Mutating a nanobody against a cyanobacterial glutaredoxin family protein

The target is a glutaredoxin family protein from Cyanophyceae: MKLILYTKPGCHLCEGLQEKLEQIQNDPESSCKFDLELRDITTREEWFLAYEYEVPVLFAAEETTTNGSKRQAEKPIPRPSPRIGVKKLEQMLQQYL

Starting nanobody, numbered sequentially along its chain: QVQLVESGGGLVQAGGSLRLSCAASGSLSSFYKMGWYRQAPGKQRELVAVIKSDGSTKYADSVEGRSTISSDNAKNTVYLQLSSLKPEDTAVYYCNALERLTTEYPEFRPYWGQGTQVTVSS

In silico complex, binder last:
């Protein structure tokens, strides 16, 4: 299970969400098991045009390996409140995992 | 391959209005979003307005309240109405479209028009 976070340099809301996601990821008692992929929108024009005014943008991605090939389906996760607590964020993520 | 052709630019007095048009060579239904960007001499390109496929819009602070973006799907055209124009609005205005390549994940292909000059004189 993978989470994809679209970010940009200097985005404080992005940094706050990333920190909370990392706390969940590193919690051995958490039932949310995922890899976190960061995507800096300034490195790809299509990401920048899509998300410049929307970051942070979060997707749940399911990676399926079939015969050595990766396949990826991505579901948008609603942007959480900047003040969301880590436990509430974890509960919200359960709906997409 | 999609082509975007802008029109409607020109010279206008401060306080005036213009309507920019962006005609696409294909259906607007293939786009995640379309929008207008502008670039003044010596400055970086900046957002003016965008419209997404769900109808939602966003405007740059510098033009909010005096600009309107809209679409006409039958004509495959996106419009930008600018009013209360200022000399600071002088720029080349570019139409942009993001084609959605797949429904399974956010993969996009950008297209740009050649630009249309807007000049606002005092």
């Amino acid at each position: 299970m993978k989470l994809i976070l679209y970010t940009k340099p200097g985005c404080h809301l992005c940094e706050g969400l990333q920190e909370k996601l990392e706390q969940i990821q590193n919690d051995p008692e958490s039932s949310c098991k995922f890899d976190l992929e960061l995507r800096d929108i300034t490195t790809r024009e299509e990401w920048f045009l899509a998300y410049e005014y929307e970051v942070p943008v979060l997707f749940a991605a399911e990676e399926t390996t079939t015969n050595g090939s990766k396949r990826q389906a991505e579901k948008p996760i609603p942007r959480p409140s900047p003040r969301i607590g880590v436990k509430k964020l974890e509960q919200m993520l359960q709906q997409y995992l | 391959q999609v082509q975007l052709v802008e029109s409607g630019g020109g010279l206008v007095q401060a306080g005036g209005s213009l309507r920019l048009s962006c005609a696409a060579s294909g259906s607007l239904s293939s786009f995640y979003k379309m929008g207008w960007y502008r670039q003044a001499p010596g400055k970086q390109r900046e957002l003016v307005a965008v419209i997404k496929s769900d109808g939602s819009t966003k405007y740059a602070d510098s033009v909010e309240g005096r600009s309107t973006i809209s679409s006409d799907n039958a004509k495959n055209t996106v419009y930008l109405q600018l009013s209360s124009l200022k000399p600071e609005d002088t720029a080349v205005y570019y139409c942009n479209a993001l084609e959605r390549l797949t429904t399974e994940y956010p993969e996009f292909r950008p297209y740009w028009g050649q630009g249309t000059q807007v000049t606002v004189s005092s």

All structures and binding outcomes described here are computed predictions, not measurements.

1. Leu98→Phe, placed in CDR3 of the starting binder, shifts predicted binding unfavorably. Leu98 rests against Leu49 and Ala50 on a target helix, whereas the variant cannot be placed reliably on the target. The rigid ring may fit this small hydrophobic patch poorly. The starting design remains the running best.

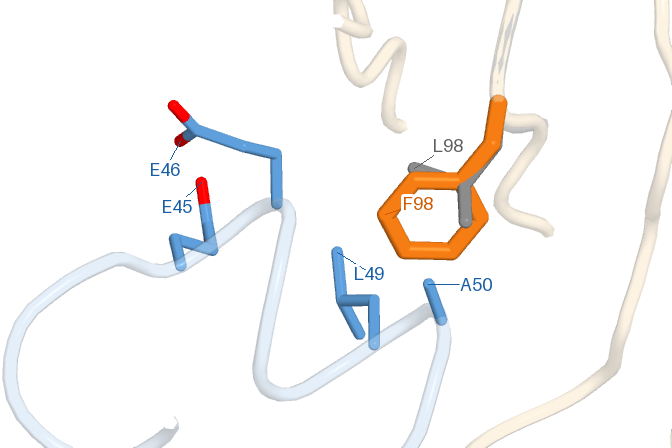
Leu98→Phe laid onto the earlier pose, with the old side chain gray, the new one orange, and target Glu45, Glu46, Leu49 and Ala50 blue. Throughout, dashed lines are the polar contacts of just the one model drawn; only those that persist from model to model count as bonds in the text.

2. Next to the running best, the CDR2 variant Lys58→Tyr is predicted to bind better. Both side chains lie against target Tyr53, but a ring probably offers it a broader surface. Elsewhere, binder Tyr37 gains a hydrogen bond to target Glu52, and binder Val50 and Pro110 meet target Tyr53 and Leu49, respectively. Binder Lys33 loses its hydrogen bonds to the target backbone. Tyr58 is carried forward.

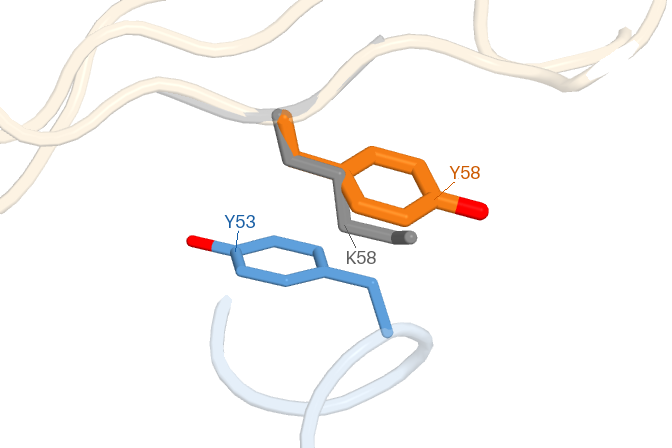
Lys58→Tyr beside target Tyr53.

3. Once Lys33→Arg in CDR1 and Arg109→Asp and Pro110→Phe in CDR3 are made, the binder is expected to grip far more loosely than the running best. Lys33 and Pro110 both touch target Leu49, while Arg109 has no stable partner. Crowding around Leu49 is plausible, but no dependable pose emerges and no mutation can be singled out. All are dropped.

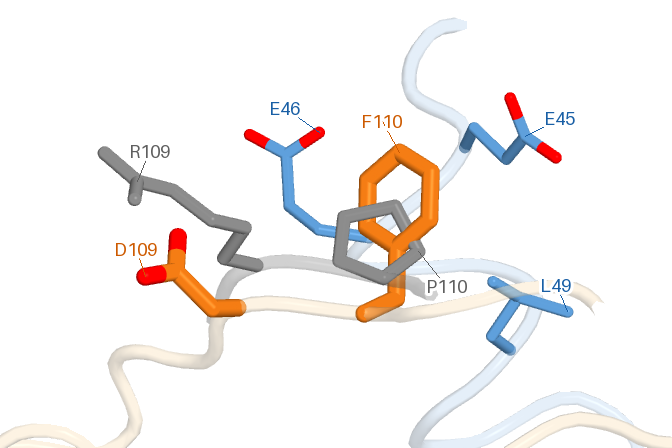
Pro110→Phe and Arg109→Asp near target Glu45, Glu46 and Leu49.

4. The CDR3 variant Tyr105→Ser is modeled as roughly equivalent to the running best. Serine keeps the tyrosine's contact with target Glu74 but loses its hydrogen bond to target Arg71, while binder Lys33 regains a bond to the backbone of target Leu49. The ring seems dispensable here, though the mutation is not kept.

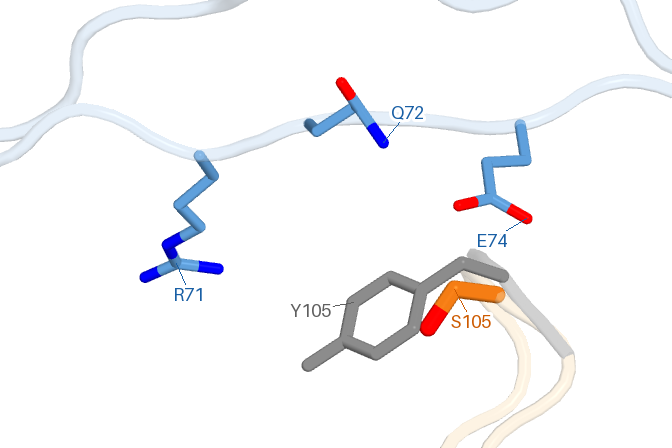
Tyr105→Ser with target Arg71, Gln72 and Glu74.

5. Combining Tyr58→Phe in CDR2 with Asn96→Glu and Phe108→Met in CDR3 greatly weakens predicted binding. The original residues contact target Tyr53, Leu49 and Ala50, respectively, and the variant's placement is uncertain. A carboxylate beside hydrophobic Leu49 could be costly, but its effect is not isolated. The running best stands.

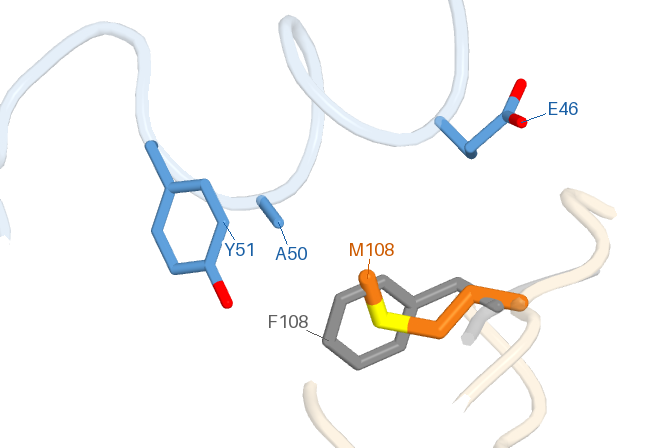
Phe108→Met with target Glu46, Ala50 and Tyr51.

6. The modeled complex suggests that Phe31→Ile in CDR1 leaves binding essentially unchanged from the running best. Neither side chain engages the target consistently, which probably explains the tolerance, although binder Leu47 loses contact with target Tyr53. Phe31 stays.

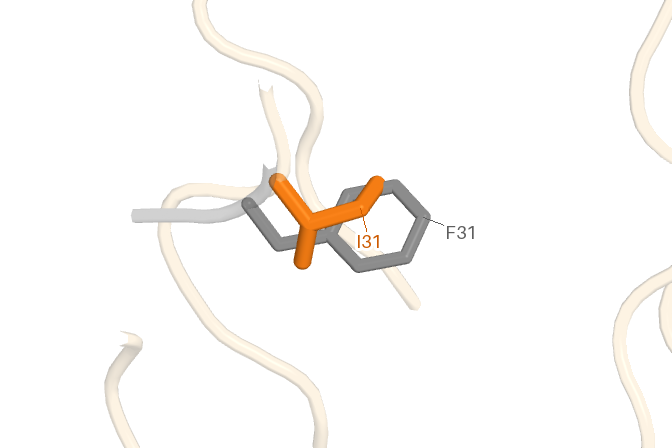
Phe31→Ile, with no target residue near enough to draw.

7. Tyr32→Phe in CDR1 with Thr103→Glu and Phe108→Ile in CDR3, when placed in the running best, shifts predicted binding favorably. Phe32 still touches target Ala50 but lacks the hydroxyl that bonds to target Glu54. Glu103 forms a salt bridge with target Arg71, where threonine has no lasting contact. Ile108 trades target Ala50 for Glu46 and Tyr51. The pose also moves: binder Lys33 and Arg100 gain hydrogen bonds to the target's Ala50 backbone and Tyr51, while binder Tyr37 and Glu104 lose theirs to target Glu52 and Glu74. Credit cannot be divided among the mutations, and all are carried forward.

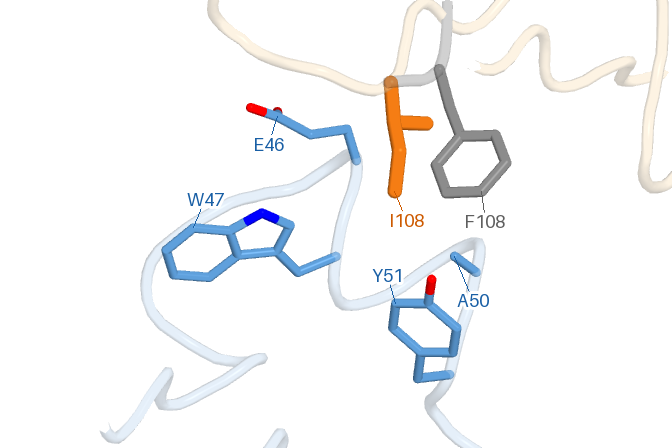
Phe108→Ile among target Glu46, Trp47, Ala50 and Tyr51.

8. Next to the running best, the Tyr58→Phe variant is predicted to bind about equally well. Either ring lies against target Tyr53, suggesting that the aromatic surface matters more than the hydroxyl. Tyr58 is retained.

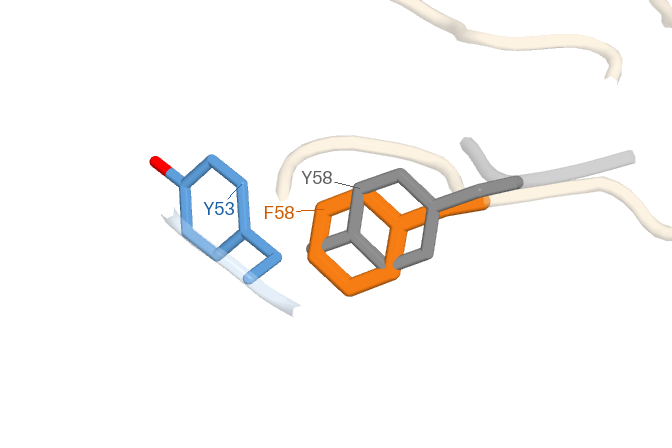
Tyr58→Phe beside target Tyr53.

9. Once Phe32→Pro is made, the binder is expected to hold the target much more loosely than the running best does. Proline gives up the contact with target Ala50, and binder Glu103 and Glu107 lose their links to target Arg71 and Tyr6. Proline restricts the backbone, so a distortion of CDR1 may spread to CDR3. Phe32 stays.

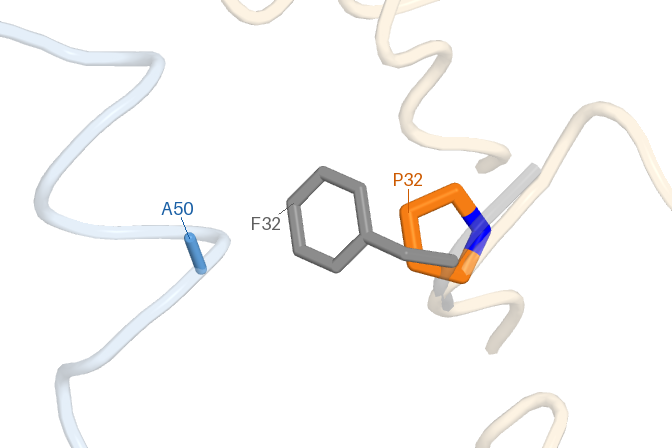
Phe32→Pro beside target Ala50.

10. The CDR3 variant Glu107→Val is modeled as a compromised binder. Glu107 hydrogen-bonds to target Tyr6 and Trp47 and pairs with target Arg39, despite the like charge of target Glu74 nearby. Valine finds no steady partner, and binder Glu103 loses its salt bridge too. The lost polar contacts apparently outweigh any relief from repulsion, and Glu107 remains.

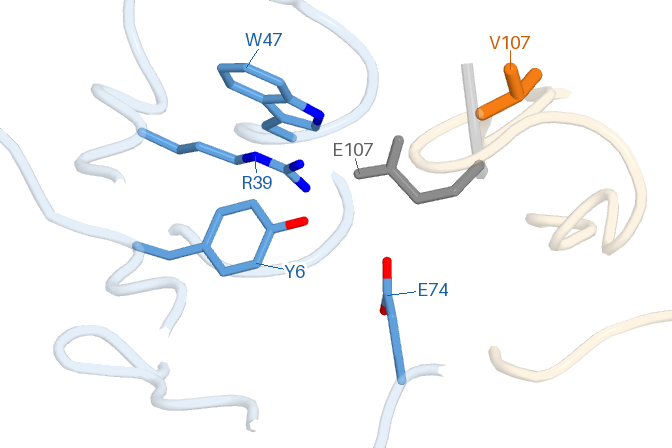
Glu107→Val with target Tyr6, Arg39, Trp47 and Glu74.

11. The charge reversal Glu103→Lys in the binder leaves predicted binding about as it is. Lysine only grazes target Arg71, so the glutamate's salt bridge seems to add little, as is common for ion pairs exposed to water. The running best keeps Glu103.

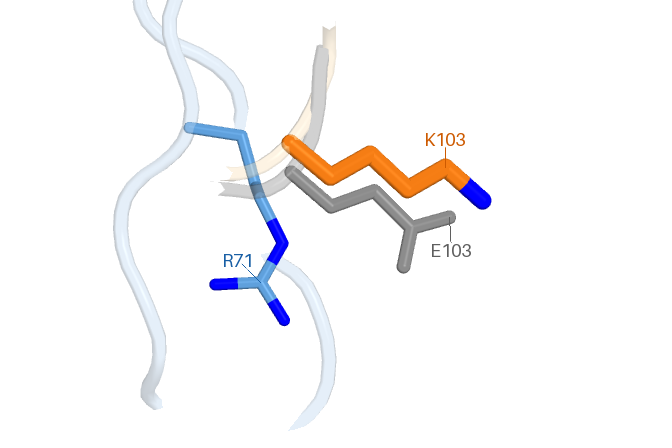
Glu103→Lys beside target Arg71.

12. Modeling suggests that Lys52→Tyr in CDR2, together with Glu103→Tyr and Ile108→Leu, greatly loosens binding versus the running best. The mutations remove the charges that pair with target Glu54 and Arg71 and reshape the side chain against target Glu46 and Tyr51. Since position 103 tolerates lysine, the other changes are likelier suspects, but there is no trustworthy pose to check. None is kept.

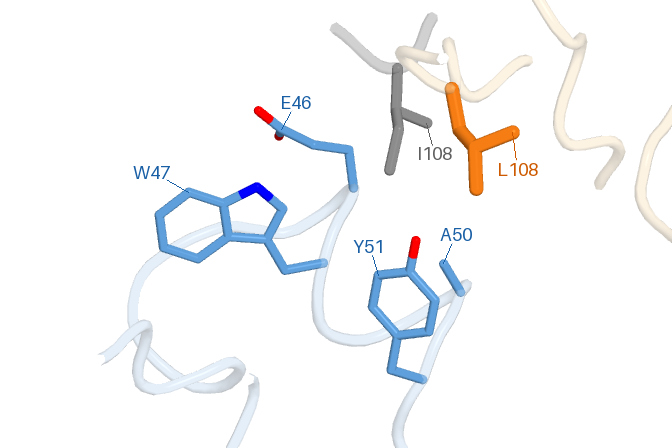
Ile108→Leu among target Glu46, Trp47, Ala50 and Tyr51.

13. Leu98→Ala, when placed in the running best, shifts predicted binding sharply for the worse. No well-defined complex results, and a methyl group is probably too short to cover target Leu49 and Ala50. With phenylalanine also unfavorable, this site appears to need leucine's size and shape. Leu98 stays.

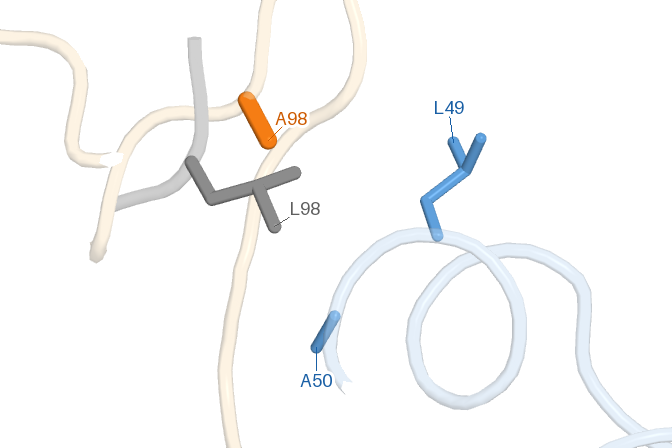
Leu98→Ala beside target Leu49 and Ala50.

14. Next to the present running best, the Tyr105→Ser variant is predicted to bind better. Tyrosine here hydrogen-bonds to Arg44 in a target loop, whereas serine bonds to Arg39 on a target strand. Binder Thr102 settles against target Arg71, Gln72 and Ala73, although binder Glu107 releases target Tyr6 and Arg39. The same mutation is neutral in variant 4, so the pose adopted in variant 7 may be what lets a small side chain help CDR3 seat itself. Ser105 is carried forward.

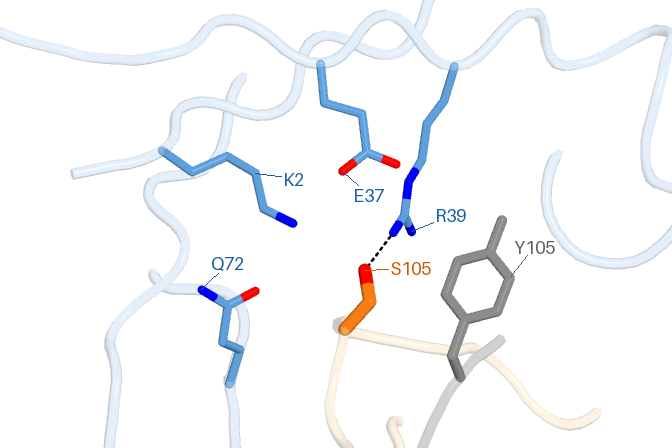
Tyr105→Ser, with the old binder laid onto the new pose, near target Lys2, Glu37, Arg39 and Gln72.

15. Once Leu98→Tyr, Leu101→Gln and Glu103→Trp are made in CDR3, the expected grip is far looser than that of the running best. Beforehand, Leu98 covers target Leu49 and Ala50, Leu101 brushes target Gln72, and Glu103 bonds to target Arg71 and the Gln72 backbone. The variant has no convincing pose. A ring at 98 recalls variant 1, though the other mutations may contribute. All are discarded.

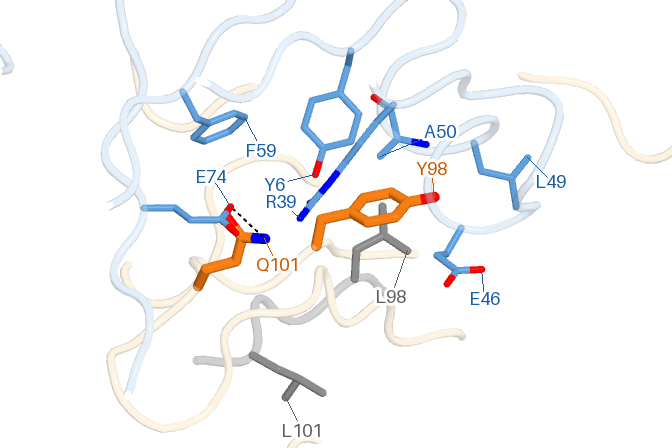
Leu98→Tyr and Leu101→Gln with target Tyr6, Arg39, Glu46, Leu49, Ala50, Phe59 and Glu74.

16. The CDR3 variant carrying Thr102→Val, Glu104→Thr and Pro106→Val is modeled as a severely compromised binder. Thr102 and Pro106 together cover the target strand from Arg71 to Glu74, and Pro106 also reaches target Ile4 and, through its backbone, Arg39. Neither valine maintains contact, position 104 stays marginal, and binder Glu103 and Ser105 lose their hydrogen bonds. The loop may depend on proline's rigidity, threonine's hydroxyl or both. The running best is unchanged.

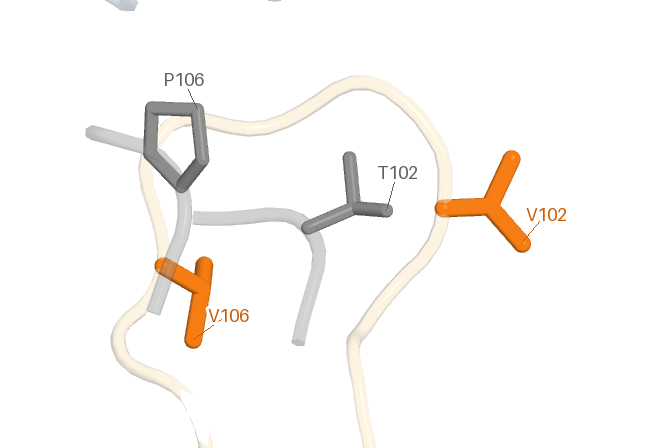
Pro106→Val and Thr102→Val, with the old binder laid onto the new pose and no target residue near enough to draw.

17. The CDR3 combination Arg100→Trp, Ser105→Gly and Ile108→Phe greatly weakens predicted binding. Arg100 bonds to target Tyr51, lies against Phe59 and pairs with Glu74, a mix of roles that uncharged tryptophan is unlikely to fill. Glycine removes the hydroxyl near target Arg39, and phenylalanine adds bulk near target Glu46 and Tyr51. Without a reliable pose the cause stays open, and the mutations are dropped.

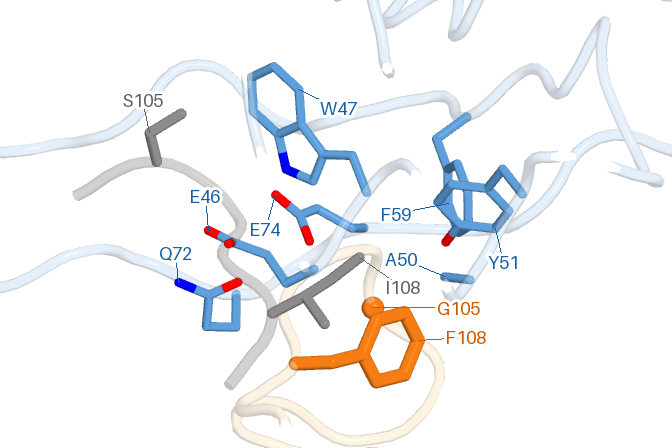
Ile108→Phe and Ser105→Gly with target Glu46, Trp47, Ala50, Tyr51, Phe59, Gln72 and Glu74.

The best design overall is variant 14, which carries Tyr32→Phe, Lys58→Tyr, Thr103→Glu, Tyr105→Ser and Phe108→Ile. It is predicted to bind far better than the starting nanobody, with moderate confidence in the modeled interface.

Final sequence: QVQLVESGGGLVQAGGSLRLSCAASGSLSSFFKMGWYRQAPGKQRELVAVIKSDGSTYYADSVEGRSTISSDNAKNTVYLQLSSLKPEDTAVYYCNALERLTEESPEIRPYWGQGTQVTVSS

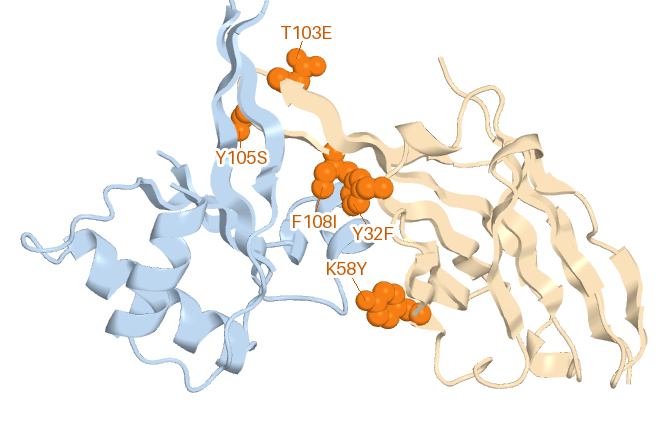
The final complex, with the target pale blue, the binder pale orange and the side chains that differ from the start as orange spheres.

The predictions favor a binder that covers target Leu49 and Ala50 with well-fitted hydrophobic side chains, notably leucine at 98, supported by Phe32, Tyr37 and Trp112. They also favor an aromatic ring at binder position 58 against target Tyr53. Binder Lys33, Lys52, Arg45 and Arg100 supply positive charges for target Glu54, Glu45 and Glu74, though none is tested alone. In CDR3, the favored arrangement sets Thr102 and Pro106 along the target strand, a small polar residue at 105 by target Arg39, and Ile108 against the helix. Of these, only Ser105 has an isolated benefit, and that depends on the surrounding sequence.

Binder positions 31 and 103 each tolerate the single substitution tried. The predictions argue against shrinking or enlarging Leu98, putting proline at 32, replacing Glu107 with valine while it holds polar contacts, and, in most combinations tried, changing several contacting residues at once.